# Nanobody design against SKIP19

The target is the F-box protein SKIP19 from Arabidopsis thaliana.

Target sequence: MASSSSPPAAMEVGESTNWTELPPELTSAILHRLGAIEILENAQKVCRSWRRVCKDPSMWRKIDMHNLGDLDDMDYNLEIMCRHAVDRSQGGLVDIGIWYFGTVDLLNYIAHRSSNLRSLRLIRCSQITDDGFVEAVVKLPLEELELSYCSFSVESLRVVGQCCLNMKTLKLNKHPQKENDDDALAIAETMPKLRHLQLCGNGLSDTGLNAILDNCSNLEHLDLRRCFNVNLVGDLQKRCFESVKVVRHPNDSIHDIDIGSSEDEDPYDFSDIDLMSGDDDFEGYYDFSGASDFSDYDQFDF

Starting nanobody sequence: QVQLQESGGGLVQAGGSLRLSCAASGREFDYYAMGWYRQAPGKEREFVATISRGGSTNYADSVKGRFTISRDNAKNTVYLQMNSLKPEDTAVYYCAADWDLSYEDYDYWGQGTQVTVSS

Computed backbone of the complex, before any changes:
């Protein structure tokens, strides 16, 4: 009786390591954590059970094409791989992220095959023209858009806001910019349903921020890190905290981004040291960030 | 829009040879695994041969030594050279493609080409 109650834990651990015999539901949960490259190059080759799960269109509702930007060193072409992944979704794609290799032709391929696409993320995709971007996305039911370190015009942003009427999340990240409210005004004018707004490095001023607060009444999360032309003190600070559940301040440390978020996927050229050392004017904002205790860090949402 | 088109099938005497071709269109297939499968009337589709993106080949036991799979990436084409044909090789032959995989559940399939081996 007592001897049956104490089997060695090592024996139990050894028996739990047979991944090929897991129930399909558990296999799916594990494989959903992988990006498209890992699935296509490795996971689908493990066994027939894993292959079947990797072929299920439900595995391809979200496609993550994160990579390090070293495209010439790969044994495969990421654009061709991405088209294959989109085919596997069988029209069910709702979320796709593309780093570096995005083109107008690829965007058109995605748009024509993914009528229910809700989330598009483009990071450091320098080959996409304004016209090509707008043409591809004008009819998509987007609710989430990320444009990080891409050179799109304010007019393209305005057209997207005018055509994608249910935009709820916008991430528009840039290297720190000179004062310019054009993006903020376009957002305020065309995206009243926003709940999450990230404008890291934007050139907006207090004027642009007030326009956003005036028109985006559903805003729950506002990330103004590296927005060095906003002076978030006094009445404006009160207004932000009364209107918006989570606010990140212009001078808030980006150290926290590096430790607990998807910033393992930070853009190749996004070096804190290089950007901070090149902008001596930024030190003027550092002193007033005392209201930015790190309670916001735990609620910062991507 | 992605298409695989087989050709080269026909009627041949036992002991003879045929060469099947499969042309791919709609995208470059250089990075894909390619394969040949066949289906005789009333039977399930069965594996014949595969070739990986890097040129590594695998064959069903029933065709080893008689059939050779090869690829010409410049022409976006895969071939099956079939020698010493037997009546048992009579079937519709299908070309298939998928992302570097050797299992039989490929994502893309052709329409098939008939091979008939008479005794």
């Amino acid at each position: 009786m007592a001897s049956s109650s104490s089997p060695p834990a090592a024996m139990e651990v050894g028996e739990s390591t047979n991944w090929t015999e897991l129930p399909p539901e558990l296999t799916s949960a594990i494989l959903h954590r992988l990006g498209a490259i890992e699935i296509l190059e490795n996971a689908q080759k493990v066994c027939r059970s894993w292959r079947r799960v990797c072929k299920d269109p439900s595995m391809w509702r979200k496609i993550d094409m994160h990579n390090l930007g070293d495209l010439d060193d790969m044994d495969y072409n990421l654009e061709i791989m991405c088209r294959h992944a989109v085919d596997r979704s069988q029209g069910g794609l709702v979320d796709i992220g593309i780093w570096y290799f995005g083109t107008v032709d690829l965007l058109n391929y995605i748009a024509h095959r993914s009528s229910n696409l809700r989330s598009l993320r483009l990071i450091r995709c320098s080959q996409i023209t304004d016209d090509g971007f707008v043409e591809a996305v004008v009819k998509l039911p987007l609710e989430e858009l990320e444009l990080s370190y891409c050179s799109f015009s304010v007019e393209s942003l305005r057209v997207v806001g005018q055509c994608c009427l249910n935009m709820k999340t916008l991430k528009l990240n840039k290297h720190p910019q000179k004062e310019n409210d054009d993006d903020a005004l376009a957002i305020a004018e065309t995206m009243p349903k926003l709940r999450h707004l990230q404008l890291c490095g934007n050139g907006l001023s207090d004027t642009g921020l007030n326009a956003i607060l005036d028109n985006c009444s559903n805003l729950e999360h506002l990330d103004l890190r590296r927005c060095f032309n906003v002076n978030l003190v006094g009445d404006l600070q009160k207004r932000c905290f009364e209107s918006v559940k989570v606010v990140r301040h212009p001078n808030d440390s980006i150290h926290d981004i590096d430790i607990g978020s998807s910033e393992d996927e930070d853009p190749y050229d996004f070096s804190d040291i290089d950007l901070m050392s090149g902008d001596d004017d930024f030190e003027g904002y550092y002193d007033f960030s005392g209201a930015s205790d790190f309670s916001d860090y735990d609620q910062f949402d991507f | 829009q992605v298409q695989l088109q087989e050709s080269g099938g026909g009627l041949v005497q036992a002991g003879g040879s045929l060469r099947l071709s499969c042309a791919a269109s709609g995208r470059e297939f250089d990075y894909y695994a390619m394969g040949w499968y066949r289906q005789a009337p009333g039977k399930e589709r069965e594996f014949v041969a595969t070739i990986s993106r890097g040129g590594s080949t695998n064959y069903a036991d029933s065709v080893k030594g008689r059939f050779t799979i090869s690829r010409d990436n410049a022409k976006n084409t895969v071939y099956l050279q079939m020698n010493s044909l037997k009546p048992e090789d009579t079937a519709v032959y299908y070309c298939a493609a998928d992302w570097d995989l050797s299992y039989e559940d490929y994502d893309y399939w052709g329409q098939g080409t008939q091979v008939t081996v008479s005794s």

All structures and binding changes described here are computed predictions, not experimental observations.

Design 1. Q: In the binder's CDR3 loop, Leu101 rests against target Lys45 and Arg51, and Glu104 forms a salt bridge with target Arg48. What does Leu101Ser/Glu104Asp do? A: It is predicted to improve binding and becomes the parent sequence, the base for further swaps. Ser101 has no stable contact, Asp104 keeps the bridge, and binder Tyr103 gains hydrogen bonds to the backbone of target Cys47 and Arg48. Smaller side chains may let the loop settle better, though neither swap is tested alone.

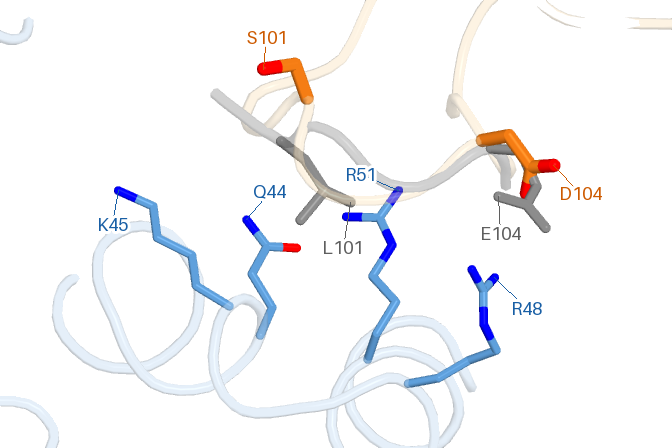
Leu101Ser/Glu104Asp, with old side chains in gray, new ones in orange, and target Gln44, Lys45, Arg48 and Arg51 in blue. Dashes in these pictures mark polar contacts in a single prediction; a bond that most other predictions lack is treated as absent in the text.

Design 2. Q: Binder Gly26 in CDR1 and Ser56 in CDR2 make no lasting contact with the target. How does Gly26Glu/Ser56Thr fare? A: The modelled interaction is about the same, so the parent sequence stays. Glu26 pairs with target Arg113, while Thr56 remains free. Losses elsewhere, including binder Tyr103's hydrogen bond to the target Arg48 backbone, may offset the new salt bridge.

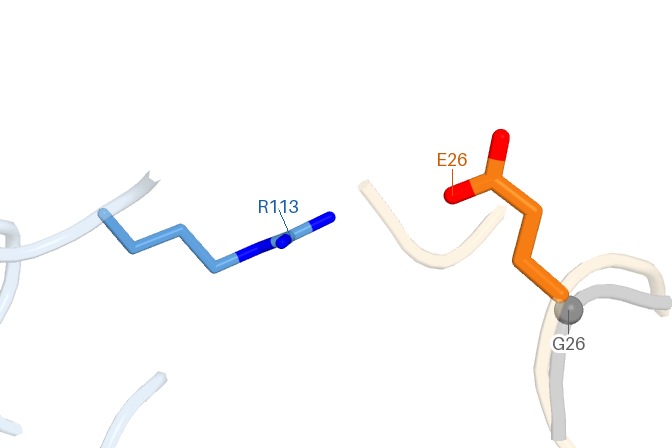
Gly26Glu beside target Arg113.

Design 3. Q: Binder Tyr103 lies against target Lys45, Cys47, Arg48 and Arg51, hydrogen-bonding to the backbone there. Binder Asp104 pairs with Arg48, and Gly26 is free. What follows from Gly26Glu/Tyr103Trp/Asp104Glu? A: The set is predicted to be tolerated, without gain, and is not kept. Trp103 retains most of the packing and bonds to the backbone of target Gln44, Glu104 only grazes Arg48, and Glu26 finds no steady partner. Another large aromatic ring can apparently cover this patch.

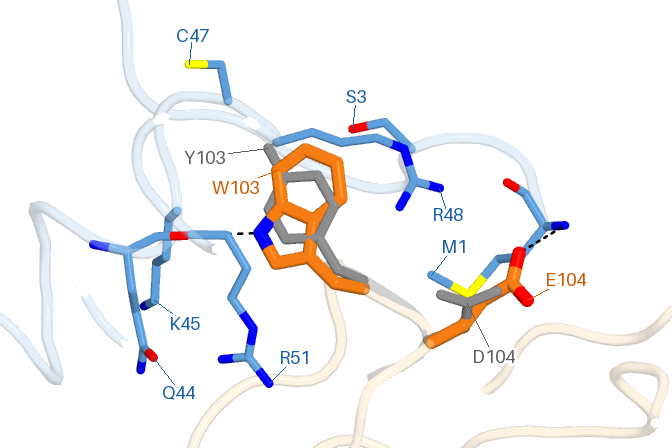
Tyr103Trp/Asp104Glu with target residues including Gln44, Lys45, Cys47, Arg48 and Arg51.

Design 4. Q: The ring of binder Tyr31, in CDR1, sits against target Asp75, Tyr76, Asn77 and Ile80. What is the effect of Tyr31Met? A: The swap is predicted to impair binding and is dropped. Met31 keeps these partners except Asp75, while neighbouring binder Tyr32 loses its contact with target Ile80 and its hydrogen bond to target His84. A flexible chain probably supports this part of the loop less well than a broad ring.

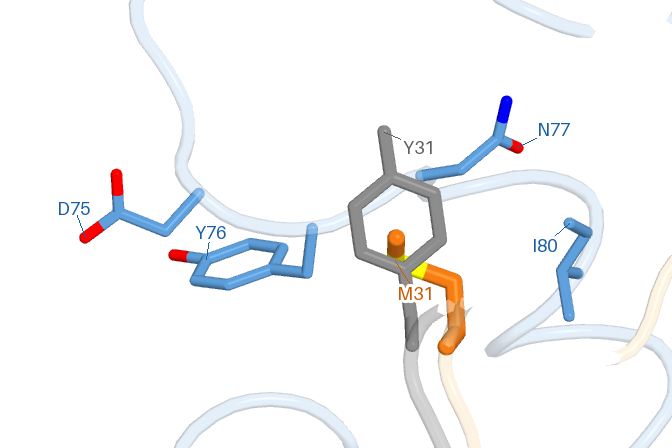
Tyr31Met with target Asp75, Tyr76, Asn77 and Ile80.

Design 5. Q: In CDR3, Ser102 just brushes target Lys45, and Tyr106 lightly touches target Lys55 and Arg51. What happens with Ser102Pro/Tyr106Phe? A: The modelled interaction gets stronger, and both swaps enter the parent sequence. Pro102 presses against Lys45, while Phe106 only skims Lys55. Proline may stiffen the loop and suit the hydrocarbon stretch of lysine, but its share cannot be separated from that of Phe106.

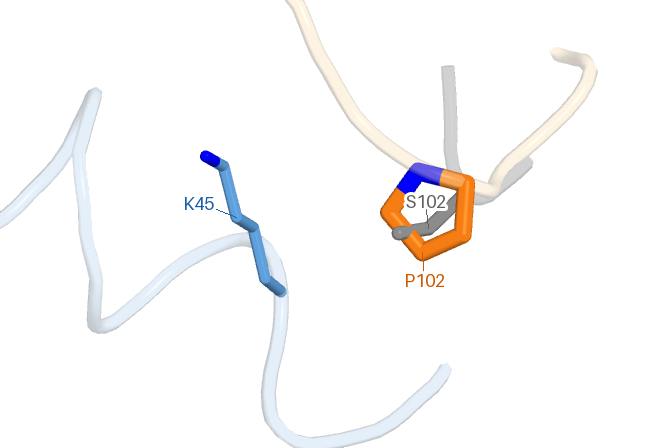
Ser102Pro beside target Lys45.

Design 6. Q: Binder Asp104 now only grazes target Arg48, and binder Gly26 and Ser56 lack stable partners. What does Gly26Glu/Ser56Thr/Asp104Glu do? A: Predicted binding hardly moves, and the parent sequence stands. Glu26 forms a salt bridge with target Arg83 and leans on target Tyr109, Glu104 pairs with Arg48, and Thr56 stays free. Surface salt bridges may add little because water already accommodates these charges well.

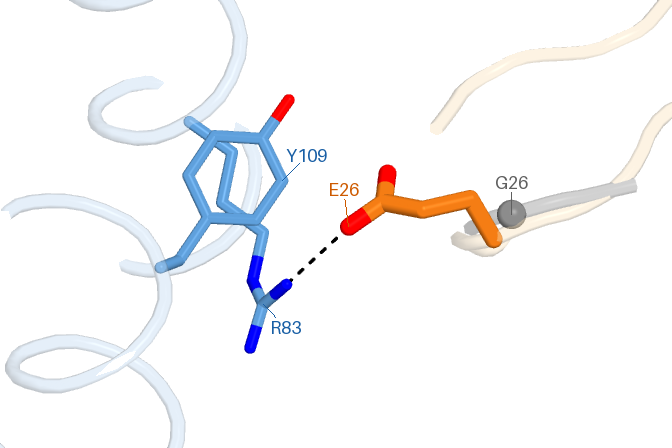
Gly26Glu with target Arg83 and Tyr109.

Design 7. Q: Binder Tyr31 still covers target Asp75, Tyr76, Asn77 and Ile80. How does Tyr31His fare? A: It is predicted to be damaging, so tyrosine stays. His31 touches Tyr76 and hydrogen-bonds to the Asn77 backbone, but gives up Asp75 and Ile80. Together with the methionine result, this suggests that the patch needs tyrosine's broad surface, which a smaller, more polar ring cannot supply.

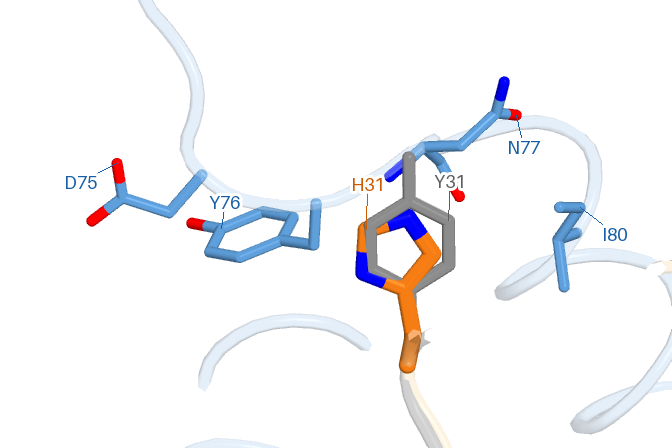
Tyr31His with target Asp75, Tyr76, Asn77 and Ile80.

Design 8. Q: In the current parent sequence, Ser101 hydrogen-bonds to target Arg51, while Gly54 in CDR2 has no steady contact. What comes of Gly54Ser/Ser101Thr? A: The pair is predicted to be neutral and is not carried forward. Thr101 keeps the hydrogen bond and adds packing against Arg51, and Ser54 remains unengaged. The extra methyl group seems to fit without contributing much here.

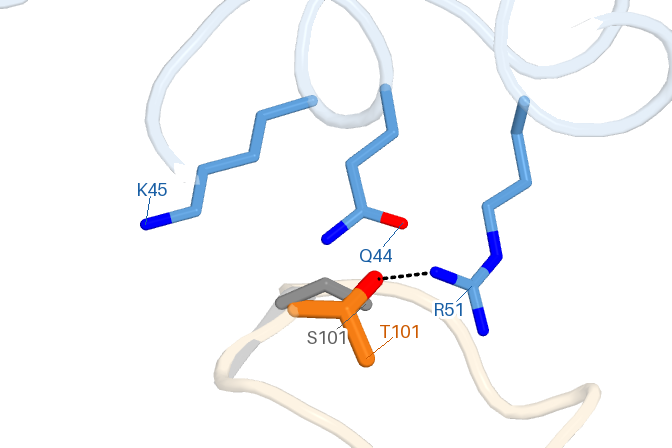
Ser101Thr with target Gln44, Lys45 and Arg51.

Design 9. Q: Starting again from the binder's free Gly26 and its Ser101 bonded to target Arg51, what does Gly26Glu/Ser101Thr do? A: It is predicted to boost binding slightly and becomes the parent sequence. Glu26 pairs with target Arg83 and rests on target Tyr109, while Thr101 both bonds to and lies against Arg51. Each swap has appeared in neutral combinations, so two small contributions may be adding up.

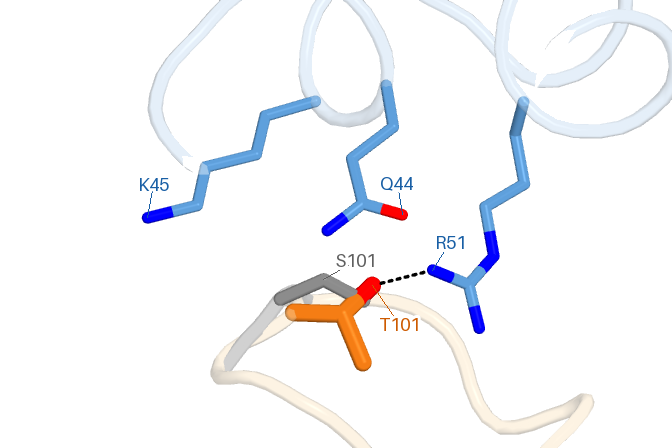
Ser101Thr near target Gln44, Lys45 and Arg51.

Design 10. Q: Binder Asp30 in CDR1, and Ser52 and Gly54 in CDR2, make no persistent target contact. What is the effect of Asp30Lys/Ser52Thr/Gly54Ser? A: The modelled interaction is essentially unchanged, and the swaps are set aside. None of the new side chains engages the target, which probably explains why even a charge reversal matters so little.

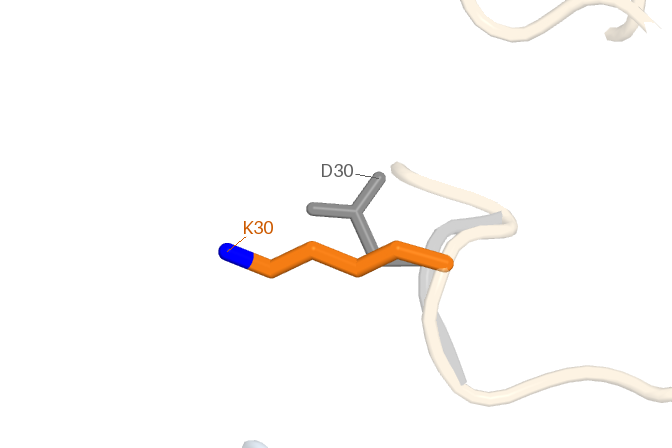
Asp30Lys, with no target residue near enough to be drawn.

Design 11. Q: Binder Thr101 bonds to and rests on target Arg51, Pro102 lies against target Lys45, and Asp104 brushes target Arg48. What follows from Thr101Ser/Pro102Ser/Asp104Glu? A: The modelled interaction gets weaker, so the parent sequence is retained. Neither serine holds a steady contact, and binder Glu26 loses its bridge to target Arg83, although Glu104 gains one to Arg48. Lost packing and a looser loop are plausible causes, but no single swap can be blamed.

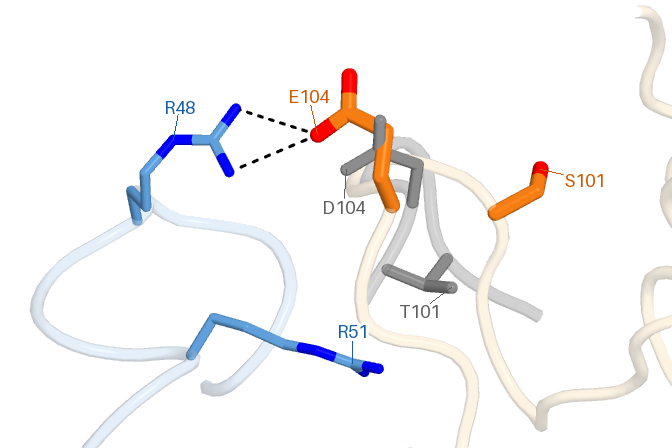
Thr101Ser/Asp104Glu with target Arg48 and Arg51.

Design 12. Q: With binder Asp104 just reaching target Arg48, what does Asp104Glu do alone? A: Predicted binding stays level, and aspartate is kept. The longer side chain makes a salt bridge with Arg48, to no evident benefit. This suggests that the loss in design 11 comes from the swaps at positions 101 and 102.

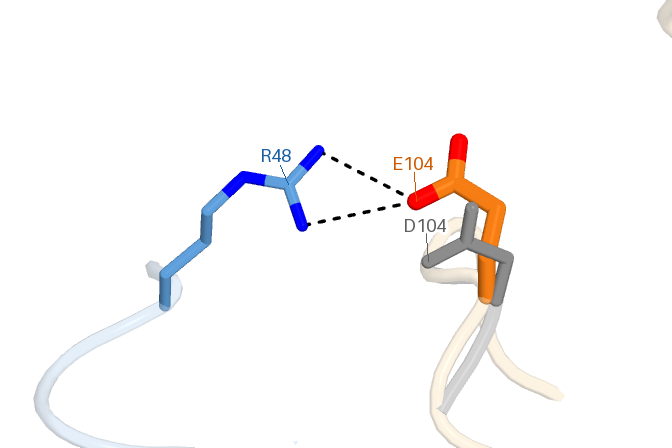
Asp104Glu beside target Arg48.

Design 13. Q: Asp107 in CDR3 forms salt bridges with target Lys55 and Arg88 and hydrogen-bonds to target His84. How does Asp107Gln fare? A: It is predicted to be tolerated, with no advantage, and is not adopted. Gln107 loses the bridges but hydrogen-bonds to His84 and Arg88, while binder Ser56 and Thr57 pick up bonds to target Ser4 and Ser3. These polar contacts may compensate for the missing charge.

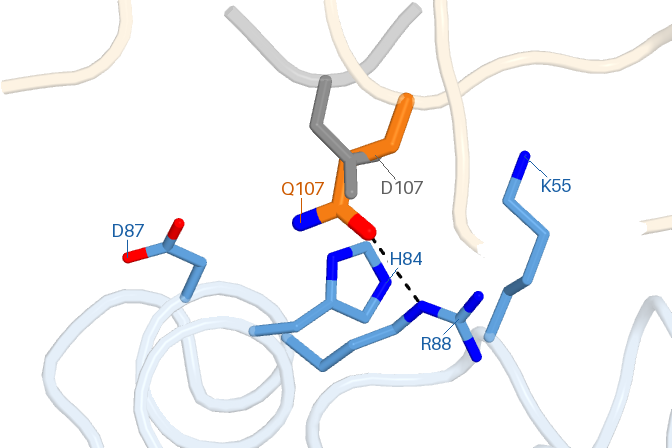
Asp107Gln with target Lys55, His84, Asp87 and Arg88.

Design 14. Q: Binder Asp30 and Gly54 have no stable partners, and Asp104 lightly touches target Arg48. What happens with Asp30Lys/Gly54Ser/Asp104Glu? A: No real change in binding is predicted, and the parent sequence stays. Lys30 and Ser54 remain free while Glu104 pairs with Arg48, consistent with designs 10 and 12.

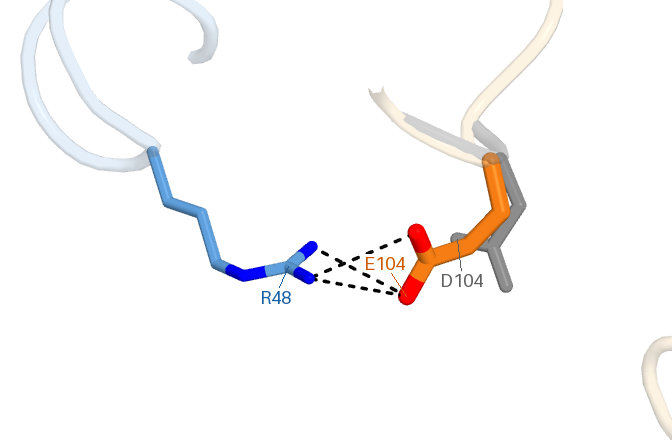
Asp104Glu next to target Arg48.

The best overall is design 9, which carries Gly26Glu/Leu101Thr/Ser102Pro/Glu104Asp/Tyr106Phe relative to the start. It is predicted to bind far better than the starting nanobody, and its interface is modelled with confidence.

Final sequence: QVQLQESGGGLVQAGGSLRLSCAASEREFDYYAMGWYRQAPGKEREFVATISRGGSTNYADSVKGRFTISRDNAKNTVYLQMNSLKPEDTAVYYCAADWDTPYDDFDYWGQGTQVTVSS

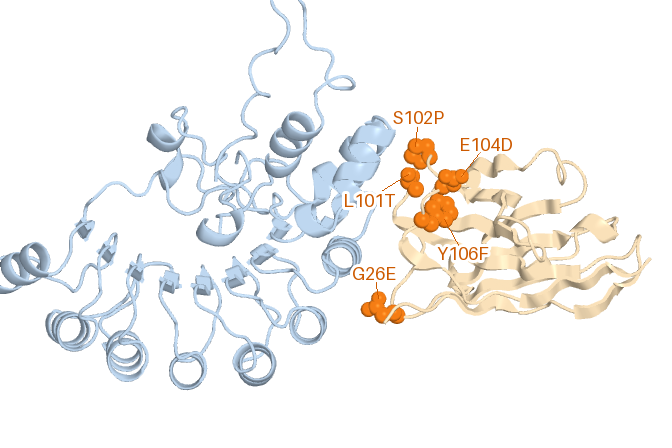
The final complex, with the target in pale blue, the binder in pale orange and side chains that differ from the start as orange spheres.

Against SKIP19, the predictions favor aromatic side chains surrounded by acidic and polar partners for the target's basic helices. Binder Tyr31 covers the patch around target Tyr76 and Ile80, and binder position 103 accepts tyrosine or, apparently, tryptophan against target Cys47, Arg48 and Arg51. Binder Trp99 nestles among target Leu40, Tyr76, Ile80, Met81 and His84, and binder Tyr32 and Tyr108 also meet His84. Binder Asp98, Asp100 and Asp105 between them pair with target Lys45, Arg51 and Arg88, while binder Arg27 and Arg53 pair with target Asp87 and Glu41. Of these positions, only 31 and 103 are varied, so the roles of the others rest on modelled contacts alone.

The predictions also favor Thr101 and Pro102 in the binder, accompanied by Glu26, Asp104 and Phe106, though the gains belong to combinations. Either acid serves at 104, glutamine can replace aspartate at 107, and the swaps tried at 30, 52, 54 and 56 show no benefit. They argue against methionine or histidine at 31, against trading Thr101 and Pro102 together for serines, and against assuming that an extra salt bridge is enough to help.